Side-chain swaps in an antibody Fv against an ABM domain-containing protein

The starting design is an antibody Fv that sits against a mostly helical face of its target, an ABM domain-containing protein. Nothing here was measured: the structures and the effects on binding are all computational predictions.

Target: MAVKAYLEITMQIPAENRKAAAKVYSDYRKPFLETIPGAESKALLVRDEDVQVLHGFDSIEHAEDYLKSEMFTKHVFPCLKPTWTADPEVRIFSVVG

Starting design: VH: EVQLVQSGAEVKKPGSSVKVSCKASGGTDNPSLVSWVRQAPGQGLEWMGGIFTIFNLKNYAQKFQGRVTITADESTSTAYMELSSLRSEDTAVYYCARTDFEDPDNETVSWGQGTLVTVSS VL: NFMLTQPHSVSESPGKTVTISCTRSSGSIGRKDLYWYQQRPGSAPTTVIYRHDERQSGVPDRFSGSIDSSSNSASLTISGLKTEDEADYYCQSLDSYLSPAVFGGGTKLTVL

Here is the predicted structure of the unmutated complex.
Amino acid sequence: MAVKAYLEITMQIPAENRKAAAKVYSDYRKPFLETIPGAESKALLVRDEDVQVLHGFDSIEHAEDYLKSEMFTKHVFPCLKPTWTADPEVRIFSVVG
Amino acid sequence: EVQLVQSGAEVKKPGSSVKVSCKASGGTDNPSLVSWVRQAPGQGLEWMGGIFTIFNLKNYAQKFQGRVTITADESTSTAYMELSSLRSEDTAVYYCARTDFEDPDNETVSWGQGTLVTVSS
Amino acid sequence: NFMLTQPHSVSESPGKTVTISCTRSSGSIGRKDLYWYQQRPGSAPTTVIYRHDERQSGVPDRFSGSIDSSSNSASLTISGLKTEDEADYYCQSLDSYLSPAVFGGGTKLTVL
């Protein structure tokens, strides 16, 4: 399957919370890839300033549907929310090239 | 059943701002979208913008971009709509509507009672 | 952006059936983010239909919704008309729940 959309969720996570955030990512990476419609890839990206989860999807619609899915809204989001200090930056891109 | 109670009627002068609140009770942990809709006297419904509870993602109608600010306070289950640089044509009843996404195929849409905003000199 | 066109008014007798159309000007009319609302005089709107054909809880089964892809339109059908059905009816469509929404101009239903 080809990635045709990316969902970027960028979070301001202080150092003391990064282990907890990484555990949420690792606990849900395989279930995401196996059960979320259109899911193609998932990566955890880290800088000193922030943390980003980069999600690859086969469509923009599937990326948007993930944000209201049970996995995200009832499991991933509630577990990540205590780790960040500001509302995350959320961007969805079409792949053109 | 979610009930939405809005703040009371307001009379405003041109050039000022108004902030209308929308408090939810009986809500759930389901993801939700709060939309703001207005209705000028004798006119139809007009969508202004909305806020999705996941990450407080916001979207505004082009017509209101730059004049409207939609926010939410999770601790009080209250959403807010602020409209700035008021003009007489902004006189309308302002409604909030809340969509609760129960699962991928099921939604419930509730409406507030409306807030009359009158803009006059 | 797109527009939704509804007839300005429709009327029909008690016990009969009426259909209110909602035609989208550009882009395909979607099934997931299509709504119908009822507004009685002096009242806030209430929700009749979500997802183009699902009745909200408490809405009588004589209200139904459908989509005709060939005409790029949605329809609200009310059978067994009652005098309390006299109201304004609005359709609403969006490309996704994260996209801007558009309302139709509204249809005044008169029950004679």
């Amino acid at each position: 399957m080809a990635v045709k959309a990316y969902l970027e969720i960028t979070m301001q996570i202080p150092a003391e919370n990064r282990k907890a955030a990484a555990k949420v990512y690792s606990d849900y990476r395989k279930p995401f890839l196996e059960t979320i419609p259109g899911a193609e890839s998932k990566a955890l990206l880290v800088r000193d300033e922030d943390v980003q989860v980069l999600h690859g999807f086969d469509s923009i619609e599937h990326a948007e549907d993930y944000l209201k899915s049970e996995m995200f809204t009832k499991h991933v989001f509630p577990c990540l929310k205590p780790t960040w200090t500001a509302d995350p930056e959320v961007r969805i891109f079409s792949v053109v090239g | 059943e979610v009930q939405l109670v809005q703040s009371g009627a307001e009379v405003k002068k041109p050039g000022s701002s108004v902030k209308v609140s929308c408090k939810a009770s009986g809500g759930t942990d389901n993801p939700s979208l709060v939309s703001w809709v207005r209705q000028a006297p004798g006119q139809g419904l007009e969508w202004m913008g909305g806020i999705f509870t996941i990450f407080n993602l916001k979207n505004y109608a082009q017509k209101f971009q730059g004049r409207v600010t939609i926010t939410a306070d999770e601790s009080t289950s209250t959403a807010y709509m602020e409209l700035s640089s008021l003009r007489s044509e902004d006189t309308a009843v302002y409604y909030c509507a809340r969509t609760d996404f129960e699962d991928p195929d099921n939604e419930t849409v509730s409406w507030g009672q409306g807030t009359l905003v009158t803009v006059s000199s | 952006n797109f527009m939704l066109t509804q007839p300005h008014s429709v009327s029909e007798s008690p016990g009969k059936t009426v259909t209110i159309s909602c035609t989208r000007s550009s882009g395909s009319i979607g099934r997931k983010d299509l709504y119908w609302y009822q507004q009685r005089p002096g009242s806030a709107p209430t929700t009749v239909i979500y997802r183009h054909d699902e009745r909200q809880s408490g809405v009588p089964d004589r209200f139904s919704g459908s989509i005709d892809s060939s005409s790029n339109s949605a329809s609200l059908t009310i059978s067994g008309l009652k005098t309390e059905d006299e109201a304004d009816y609005y359709c609403q469509s969006l490309d996704s729940y994260l996209s801007p929404a558009v309302f139709g101009g509204g249809t005044k239903l008169t029950v004679l």

Numbering is sequential along each chain and follows no antibody scheme. Heavy-chain Ile54, Phe55 and Leu57, in CDR-H2, cover a hydrophobic patch around target Phe72, Phe77 and Val90. Heavy-chain Phe101 and light-chain Tyr97 both rest against target Lys68. Salt bridges join light-chain Lys32 to target Glu61 and Asp65, and heavy-chain framework Glu74 to target Lys81. This design is the current lead at the outset.

1. Heavy-chain F55I comes with light-chain Y97F. Phe55 touches target Ile9, Phe72, Phe77, Trp84, Pro88 and Val90, while Tyr97 lies against target Glu64 and Lys68 and hydrogen-bonds to their backbone. Introducing the pair leaves predicted affinity about the same, and neither is kept. Ile55 retains target Phe72, Phe77 and Val90, and Phe97 keeps its packing without the hydrogen bonds, which suggests that these remaining contacts do much of the work.

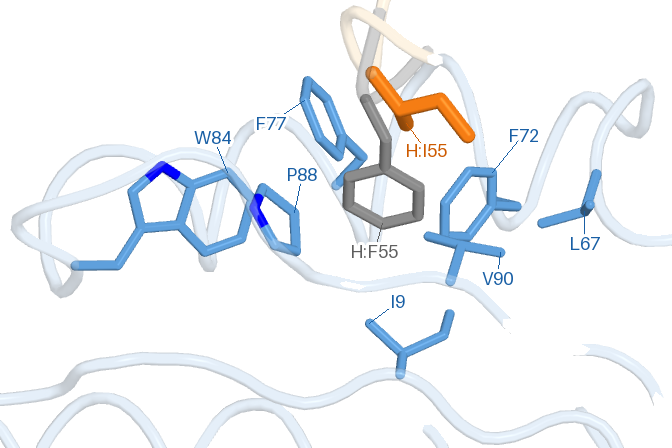
Heavy-chain F55I, old side chain in gray and new in orange, with target residues including Phe72, Phe77 and Val90 in blue. Only one of the repeated predictions is pictured each time, with dashes for its possible hydrogen bonds; the text counts only contacts that most of the models share.

2. Heavy-chain F52Y and I54L accompany light-chain Y97F. Phe52 grazes target Leu67 and Lys68, Ile54 contacts target Phe72, Thr73 and Phe77, and Tyr97 has its backbone hydrogen bonds. Grafting these swaps onto the current lead improves its predicted grip, and all are carried forward. Tyr52 hydrogen-bonds to the backbone of target Leu67, Leu54 keeps the target phenylalanines, and heavy-chain Pro104 settles against target Asp65, Lys68 and Ser69. The new hydroxyl plausibly anchors a loosely placed ring, though its share is not isolated.

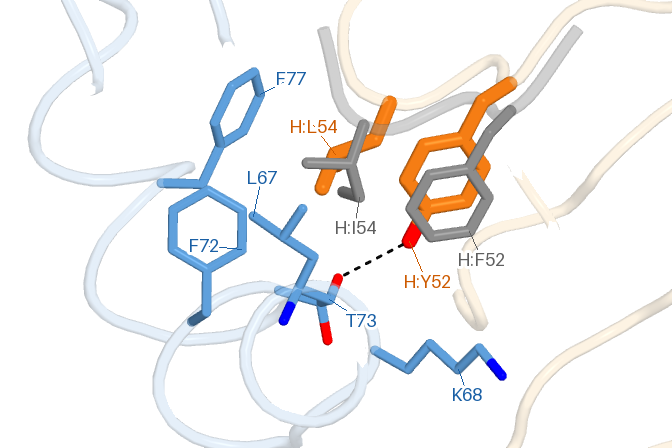
Heavy-chain I54L and F52Y beside target Leu67, Lys68, Phe72, Thr73 and Phe77.

3. The swaps are heavy-chain P31N and F55W with light-chain F97D. Pro31 rests on target Thr73, Phe55 on target Leu67, Phe77, Pro88 and Val90, and Phe97 on target Glu64 and Lys68. Together they make predicted binding much weaker and are dropped. No reliable pose emerges, but a carboxylate beside target Glu64 and extra bulk in the hydrophobic patch are both suspects.

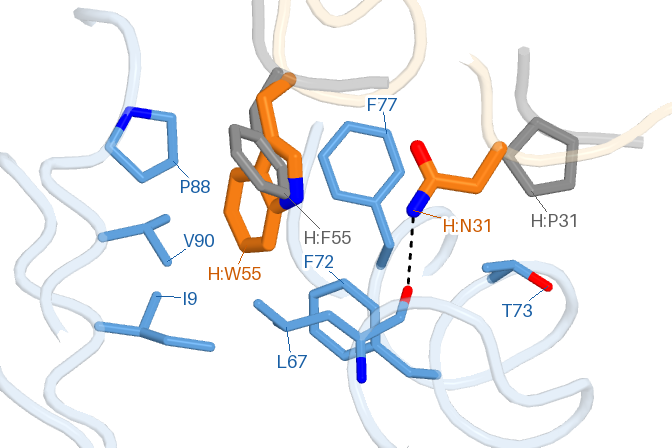
Heavy-chain F55W and P31N with target Phe72, Thr73, Phe77 and Val90.

4. Heavy-chain F101E and P104Y alter CDR-H3, where Phe101 leans on target Lys68 and Pro104 on target Asp65, Lys68 and Ser69. The prediction is a large regression from the current lead, which stands. The Fv cannot be placed with confidence; losing both the phenyl ring and the rigid proline may undo the loop's fit.

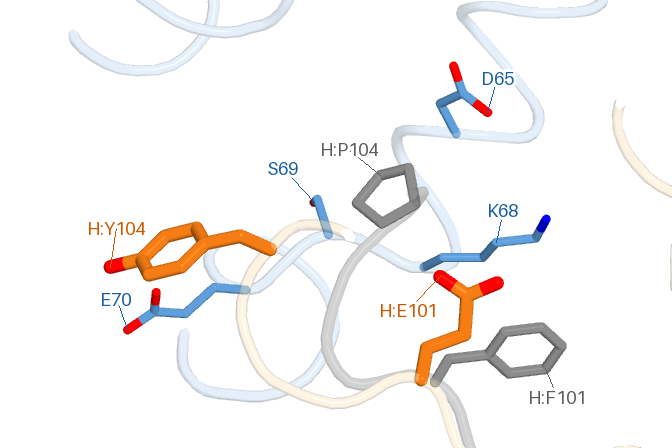
Heavy-chain P104Y and F101E, overlaid on the earlier pose near target Asp65, Lys68 and Ser69.

5. Heavy-chain D103W joins light-chain K32N and D33T. Both aspartates only brush target Lys68, whereas Lys32 pairs with target Glu61 and Asp65. Computed binding is far weaker, and the swaps are discarded. Trp103 reaches target Ser69, but Asn32 forms no salt bridge and Thr33 has no lasting contact. Heavy-chain Pro104 loses packing, and heavy-chain Glu74 parts from target Lys81. Removing a positive charge opposite an acidic helix is a likely cost.

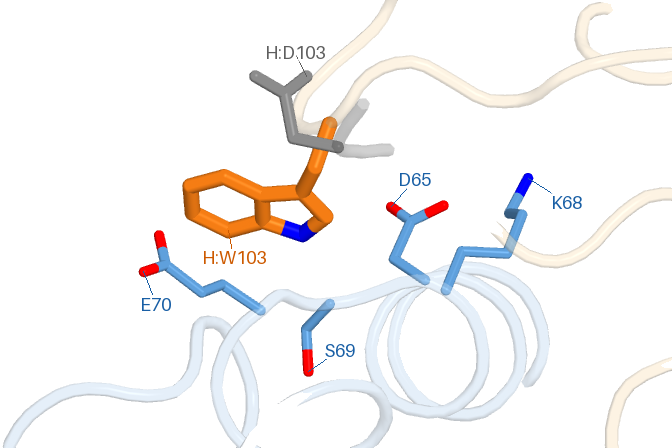
Heavy-chain D103W near target Asp65, Lys68, Ser69 and Glu70.

6. Heavy-chain F101Y and light-chain K32R change the ring on target Lys68 and the partner of target Glu61 and Asp65. Introducing them increases predicted affinity, and this becomes the current lead. Tyr101 packs as before. Arg32 keeps the bridge to target Asp65 and hydrogen-bonds to the backbone of target Glu61, although it nears the positive target Lys68. Its broad guanidinium may engage this helix better than an amine, but either swap could contribute.

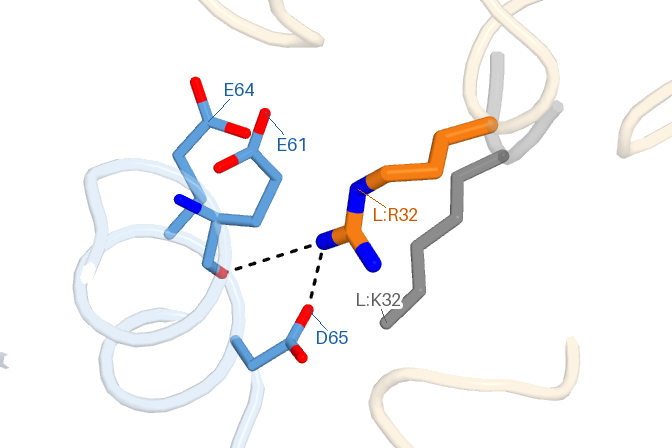
Light-chain K32R facing target Glu61, Glu64 and Asp65.

7. Heavy-chain Y52F and F55I come with light-chain D33N. Tyr52 bonds to the backbone of target Leu67, Phe55 occupies the hydrophobic patch, and Asp33 lies near the like-charged target Glu64. Adding these to the current lead loosens its modelled grip, so none stays. Phe52 merely skims target Leu67, Ile55 contacts target Phe72, Phe77 and Val90, and the heavy-chain Glu74 salt bridge disappears. The lost polar contacts may outweigh any relief from neutralizing Asp33.

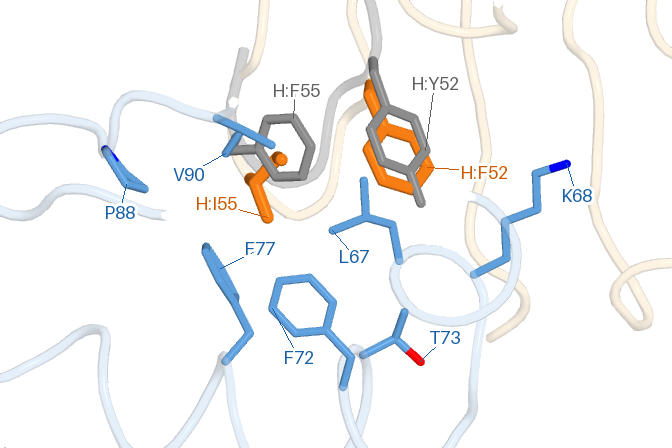
Heavy-chain F55I and Y52F with target Leu67, Phe72, Phe77 and Val90.

8. Heavy-chain N30G is paired with light-chain R32D. Asn30 scarcely reaches target Lys74, while Arg32 holds target Glu61 and Asp65. The pair makes predicted binding far weaker and is set aside. There is no trustworthy pose to inspect, but an aspartate facing those acidic residues would probably be repelled.

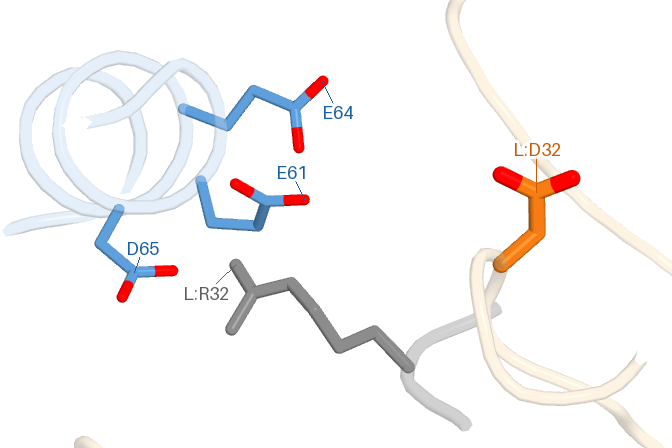
Light-chain R32D, overlaid on the earlier pose beside target Glu61, Glu64 and Asp65.

9. This trial combines heavy-chain F55L and V109I with light-chain R31S. Phe55 sits in the hydrophobic patch; Val109 and Arg31 make no consistent target contact. The result is a large predicted step back, and the current lead stays. Leu55 contacts target Phe72, Phe77 and Val90, Ile109 remains clear of the target, and Ser31 grazes target Glu61. The heavy-chain Glu74 salt bridge is lost, but the contacts do not show which swap costs so much.

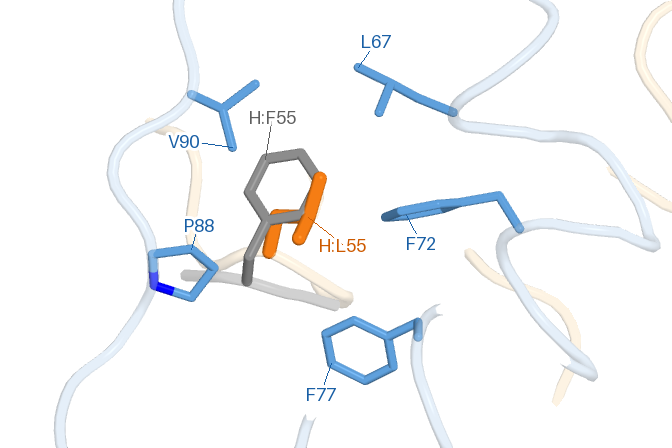
Heavy-chain F55L among target Leu67, Phe72, Phe77, Pro88 and Val90.

10. Heavy-chain Y52F and P104Q replace the tyrosine bonded to target Leu67 and the proline lying on target Asp65, Lys68 and Ser69. Computed binding is weaker, and neither is kept. Phe52 has no stable contact, Gln104 touches only target Asp65, and heavy-chain Phe55 leaves target Phe77. As in trial 7, the missing hydroxyl may matter, here alongside poorer CDR-H3 packing.

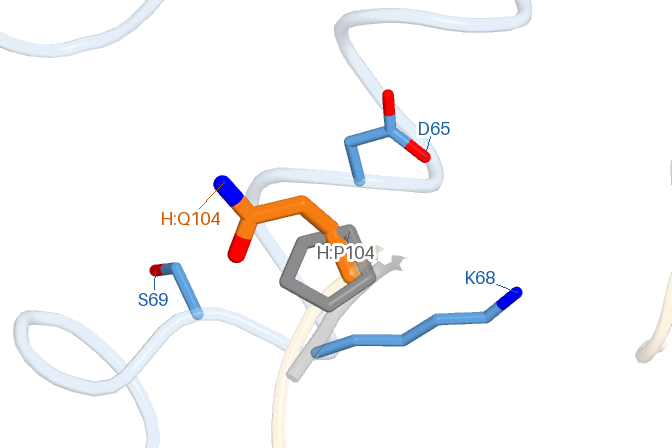
Heavy-chain P104Q beside target Asp65, Lys68 and Ser69.

11. Heavy-chain Y101Q and P104R, with light-chain F97D, change residues that all lie against target Lys68. Introducing them sharply decreases predicted affinity, so the current lead is retained. The pose is too uncertain to read. The rings probably suit the lysine's hydrocarbon stem better than these polar and charged replacements do.

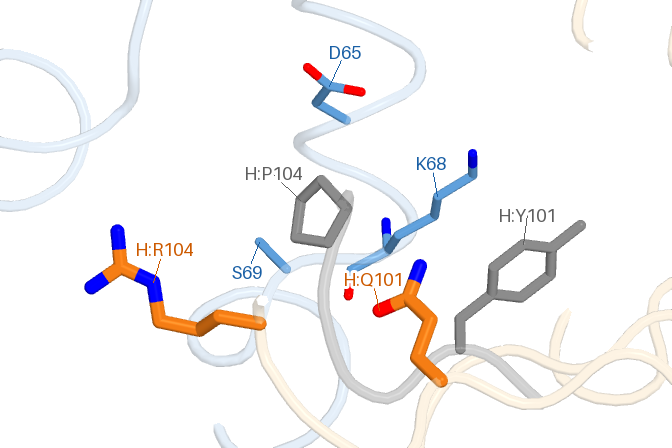
Heavy-chain P104R and Y101Q, overlaid on the earlier pose near target Asp65, Lys68 and Ser69.

12. Heavy-chain S32Y and light-chain R31K replace residues with no persistent target contact. Grafting them onto the current lead greatly loosens its predicted grip, and both are dropped. Neither new side chain engages the target, and heavy-chain Leu57 gains contact with target Val90. The contacts do not explain this loss.

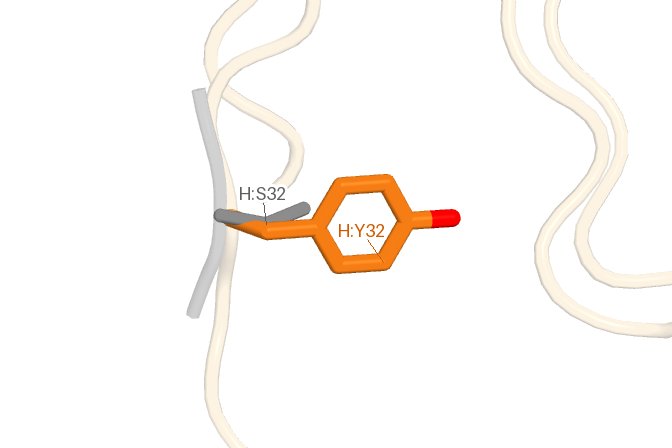
Heavy-chain S32Y, with no target residue near enough to draw.

13. The swaps are heavy-chain Y101A and D103Q. Tyr101 presses on target Lys68, which Asp103 only skims. They make modelled binding much weaker and are not adopted. Ala101 still touches that lysine, but Gln103 does not, heavy-chain Pro104 lets go of it, and the heavy-chain Glu74 salt bridge breaks. The aromatic ring may help hold the rest of CDR-H3 in place.

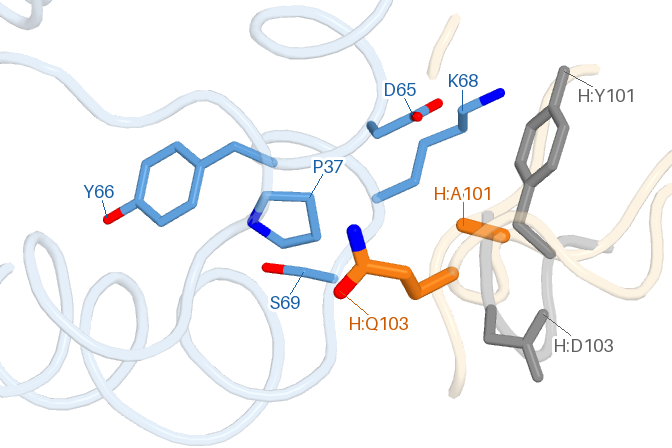
Heavy-chain Y101A and D103Q near target Asp65, Tyr66, Lys68 and Ser69.

14. Heavy-chain D29I accompanies light-chain S96Q and F97E. Asp29 brushes target Lys74, Ser96 hydrogen-bonds to target Glu64, and Phe97 covers target Glu64 and Lys68. The prediction is a steep regression, leaving the current lead in place. No dependable pose results, as in the other trials with an acid at light-chain position 97, so repulsion from target Glu64 is a reasonable guess.

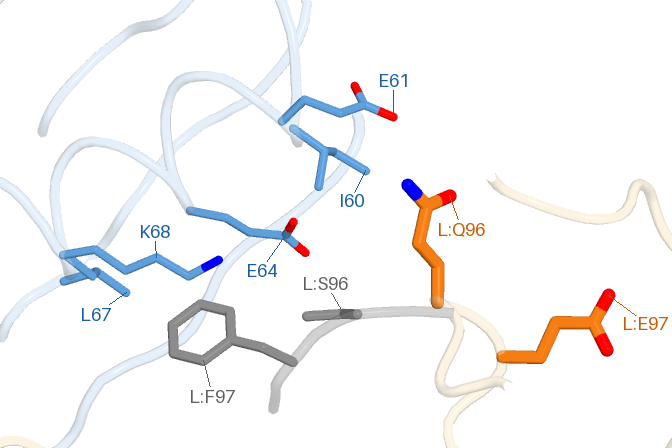
Light-chain S96Q and F97E, overlaid on the earlier pose beside target Glu64, Leu67 and Lys68.

15. Heavy-chain F55L is combined with heavy-chain D103T. Phe55 contacts target Leu67, Phe77, Pro88 and Val90, and Asp103 just reaches target Lys68. Computed binding is tighter, and both swaps enter the current lead. Leu55 lies on target Phe72, Phe77 and Val90, heavy-chain Leu57 also meets that valine, and Thr103 has no regular contact. Leucine makes the same contacts in trial 9, so the accompanying swaps probably explain the difference. Shedding a negative charge near an acidic helix may help here.

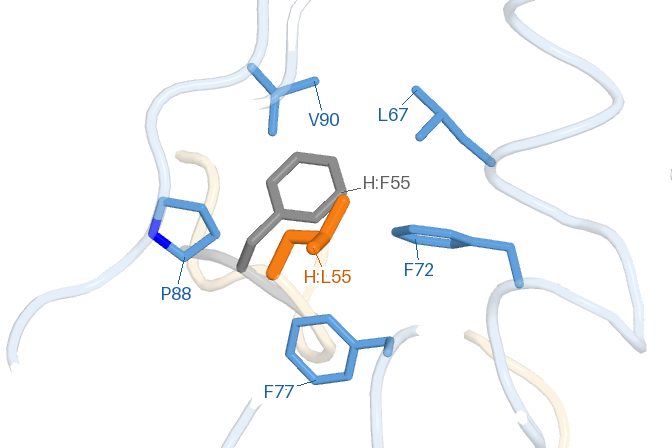
Heavy-chain F55L with target Leu67, Phe72, Phe77, Pro88 and Val90.

16. Heavy-chain Y52V and light-chain F97W change the hydrogen-bond partner of target Leu67 and the ring over target Glu64 and Lys68. Introducing them greatly decreases predicted affinity, and neither is retained. Val52 loses touch with the target, while Trp97 adds packing on target Leu67 and a backbone hydrogen bond to target Glu64. The pose shifts, however, pulling heavy-chain Pro31 and Leu54 off target Thr73 and breaking the bond from heavy-chain Asn56 to target Asp87. The local gains seem to come at the heavy chain's expense.

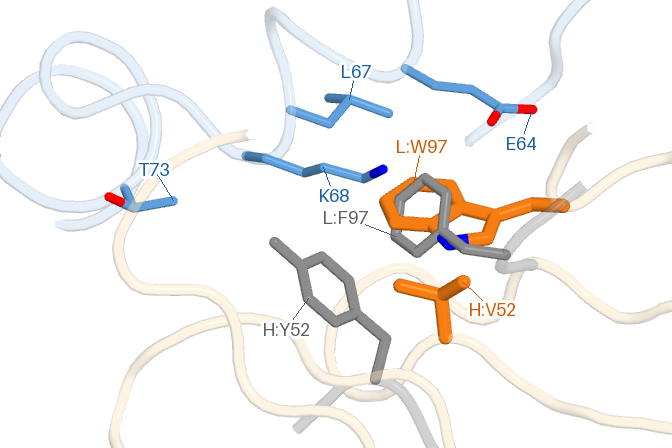
Light-chain F97W and heavy-chain Y52V with target Glu64, Leu67, Lys68 and Thr73.

17. Heavy-chain D29F and N106D change an aspartate that grazes target Lys74 and an asparagine with no settled contact. Adding them to the current lead loosens its predicted grip, so they are left out. Neither new residue holds the target. Other heavy-chain residues gain contacts, but heavy-chain Pro104 leaves target Asp65 and Lys68, and light-chain Arg32 loses its hydrogen bond to target Glu61. The effect looks indirect, perhaps through added charge in an already acidic CDR-H3.

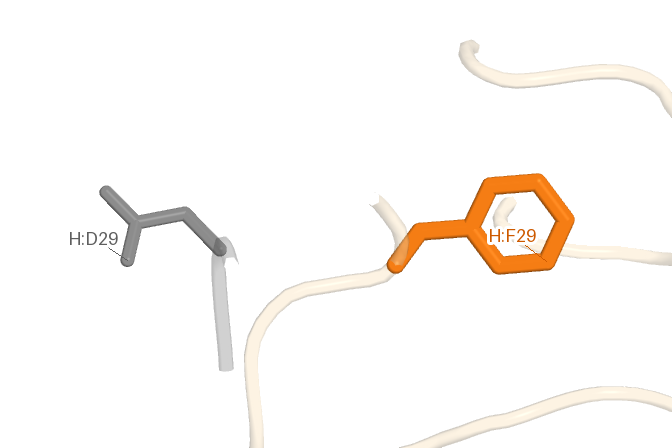
Heavy-chain D29F, with the old binder overlaid on the new pose and no target residue near enough to draw.

The best design is that of trial 15, predicted to bind far better than the start and with a confidently modelled interface. It carries heavy-chain F52Y, I54L, F55L, F101Y and D103T, and light-chain K32R and Y97F.

Final design: VH: EVQLVQSGAEVKKPGSSVKVSCKASGGTDNPSLVSWVRQAPGQGLEWMGGIYTLLNLKNYAQKFQGRVTITADESTSTAYMELSSLRSEDTAVYYCARTDYETPDNETVSWGQGTLVTVSS VL: NFMLTQPHSVSESPGKTVTISCTRSSGSIGRRDLYWYQQRPGSAPTTVIYRHDERQSGVPDRFSGSIDSSSNSASLTISGLKTEDEADYYCQSLDSFLSPAVFGGGTKLTVL

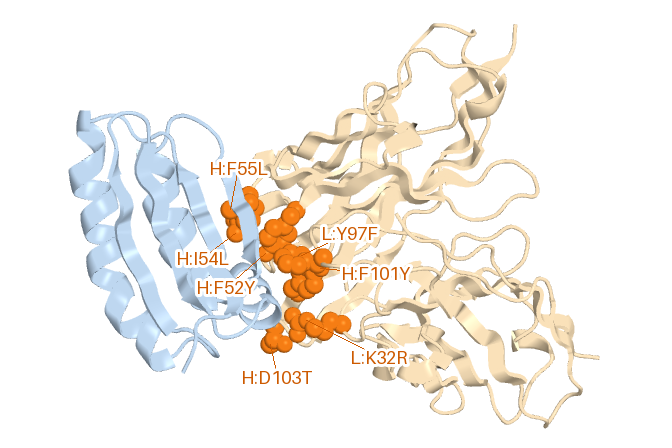
The final complex, target in pale blue and binder in pale orange, with side chains that differ from the start as orange spheres.

Because swaps always come in groups, the preference at any one position is an inference. Over target Phe72, Phe77 and Val90, the predictions favor hydrophobic side chains at heavy-chain positions 54, 55 and 57, all leucine in the best design, with heavy-chain Tyr52 bonding to the backbone of target Leu67. Around target Lys68 they favor rings: heavy-chain Tyr101 and Pro104, and light-chain Phe97. Opposite target Glu61, Glu64 and Asp65 they favor a positive charge at light-chain position 32, arginine in the best design, with light-chain Ser96 supplying a hydrogen bond. The links from heavy-chain Asn56 and Glu74 to target Asp87 and Lys81 also look worth preserving.

The predictions disfavor acids at light-chain positions 32 and 97, losing the hydroxyl at heavy-chain 52, removing the rings at heavy-chain 101 and 104, and size changes that shift the whole pose. Even residues without a clear contact deserve care, since both trials that replace light-chain Arg31 are predicted to bind far more weakly.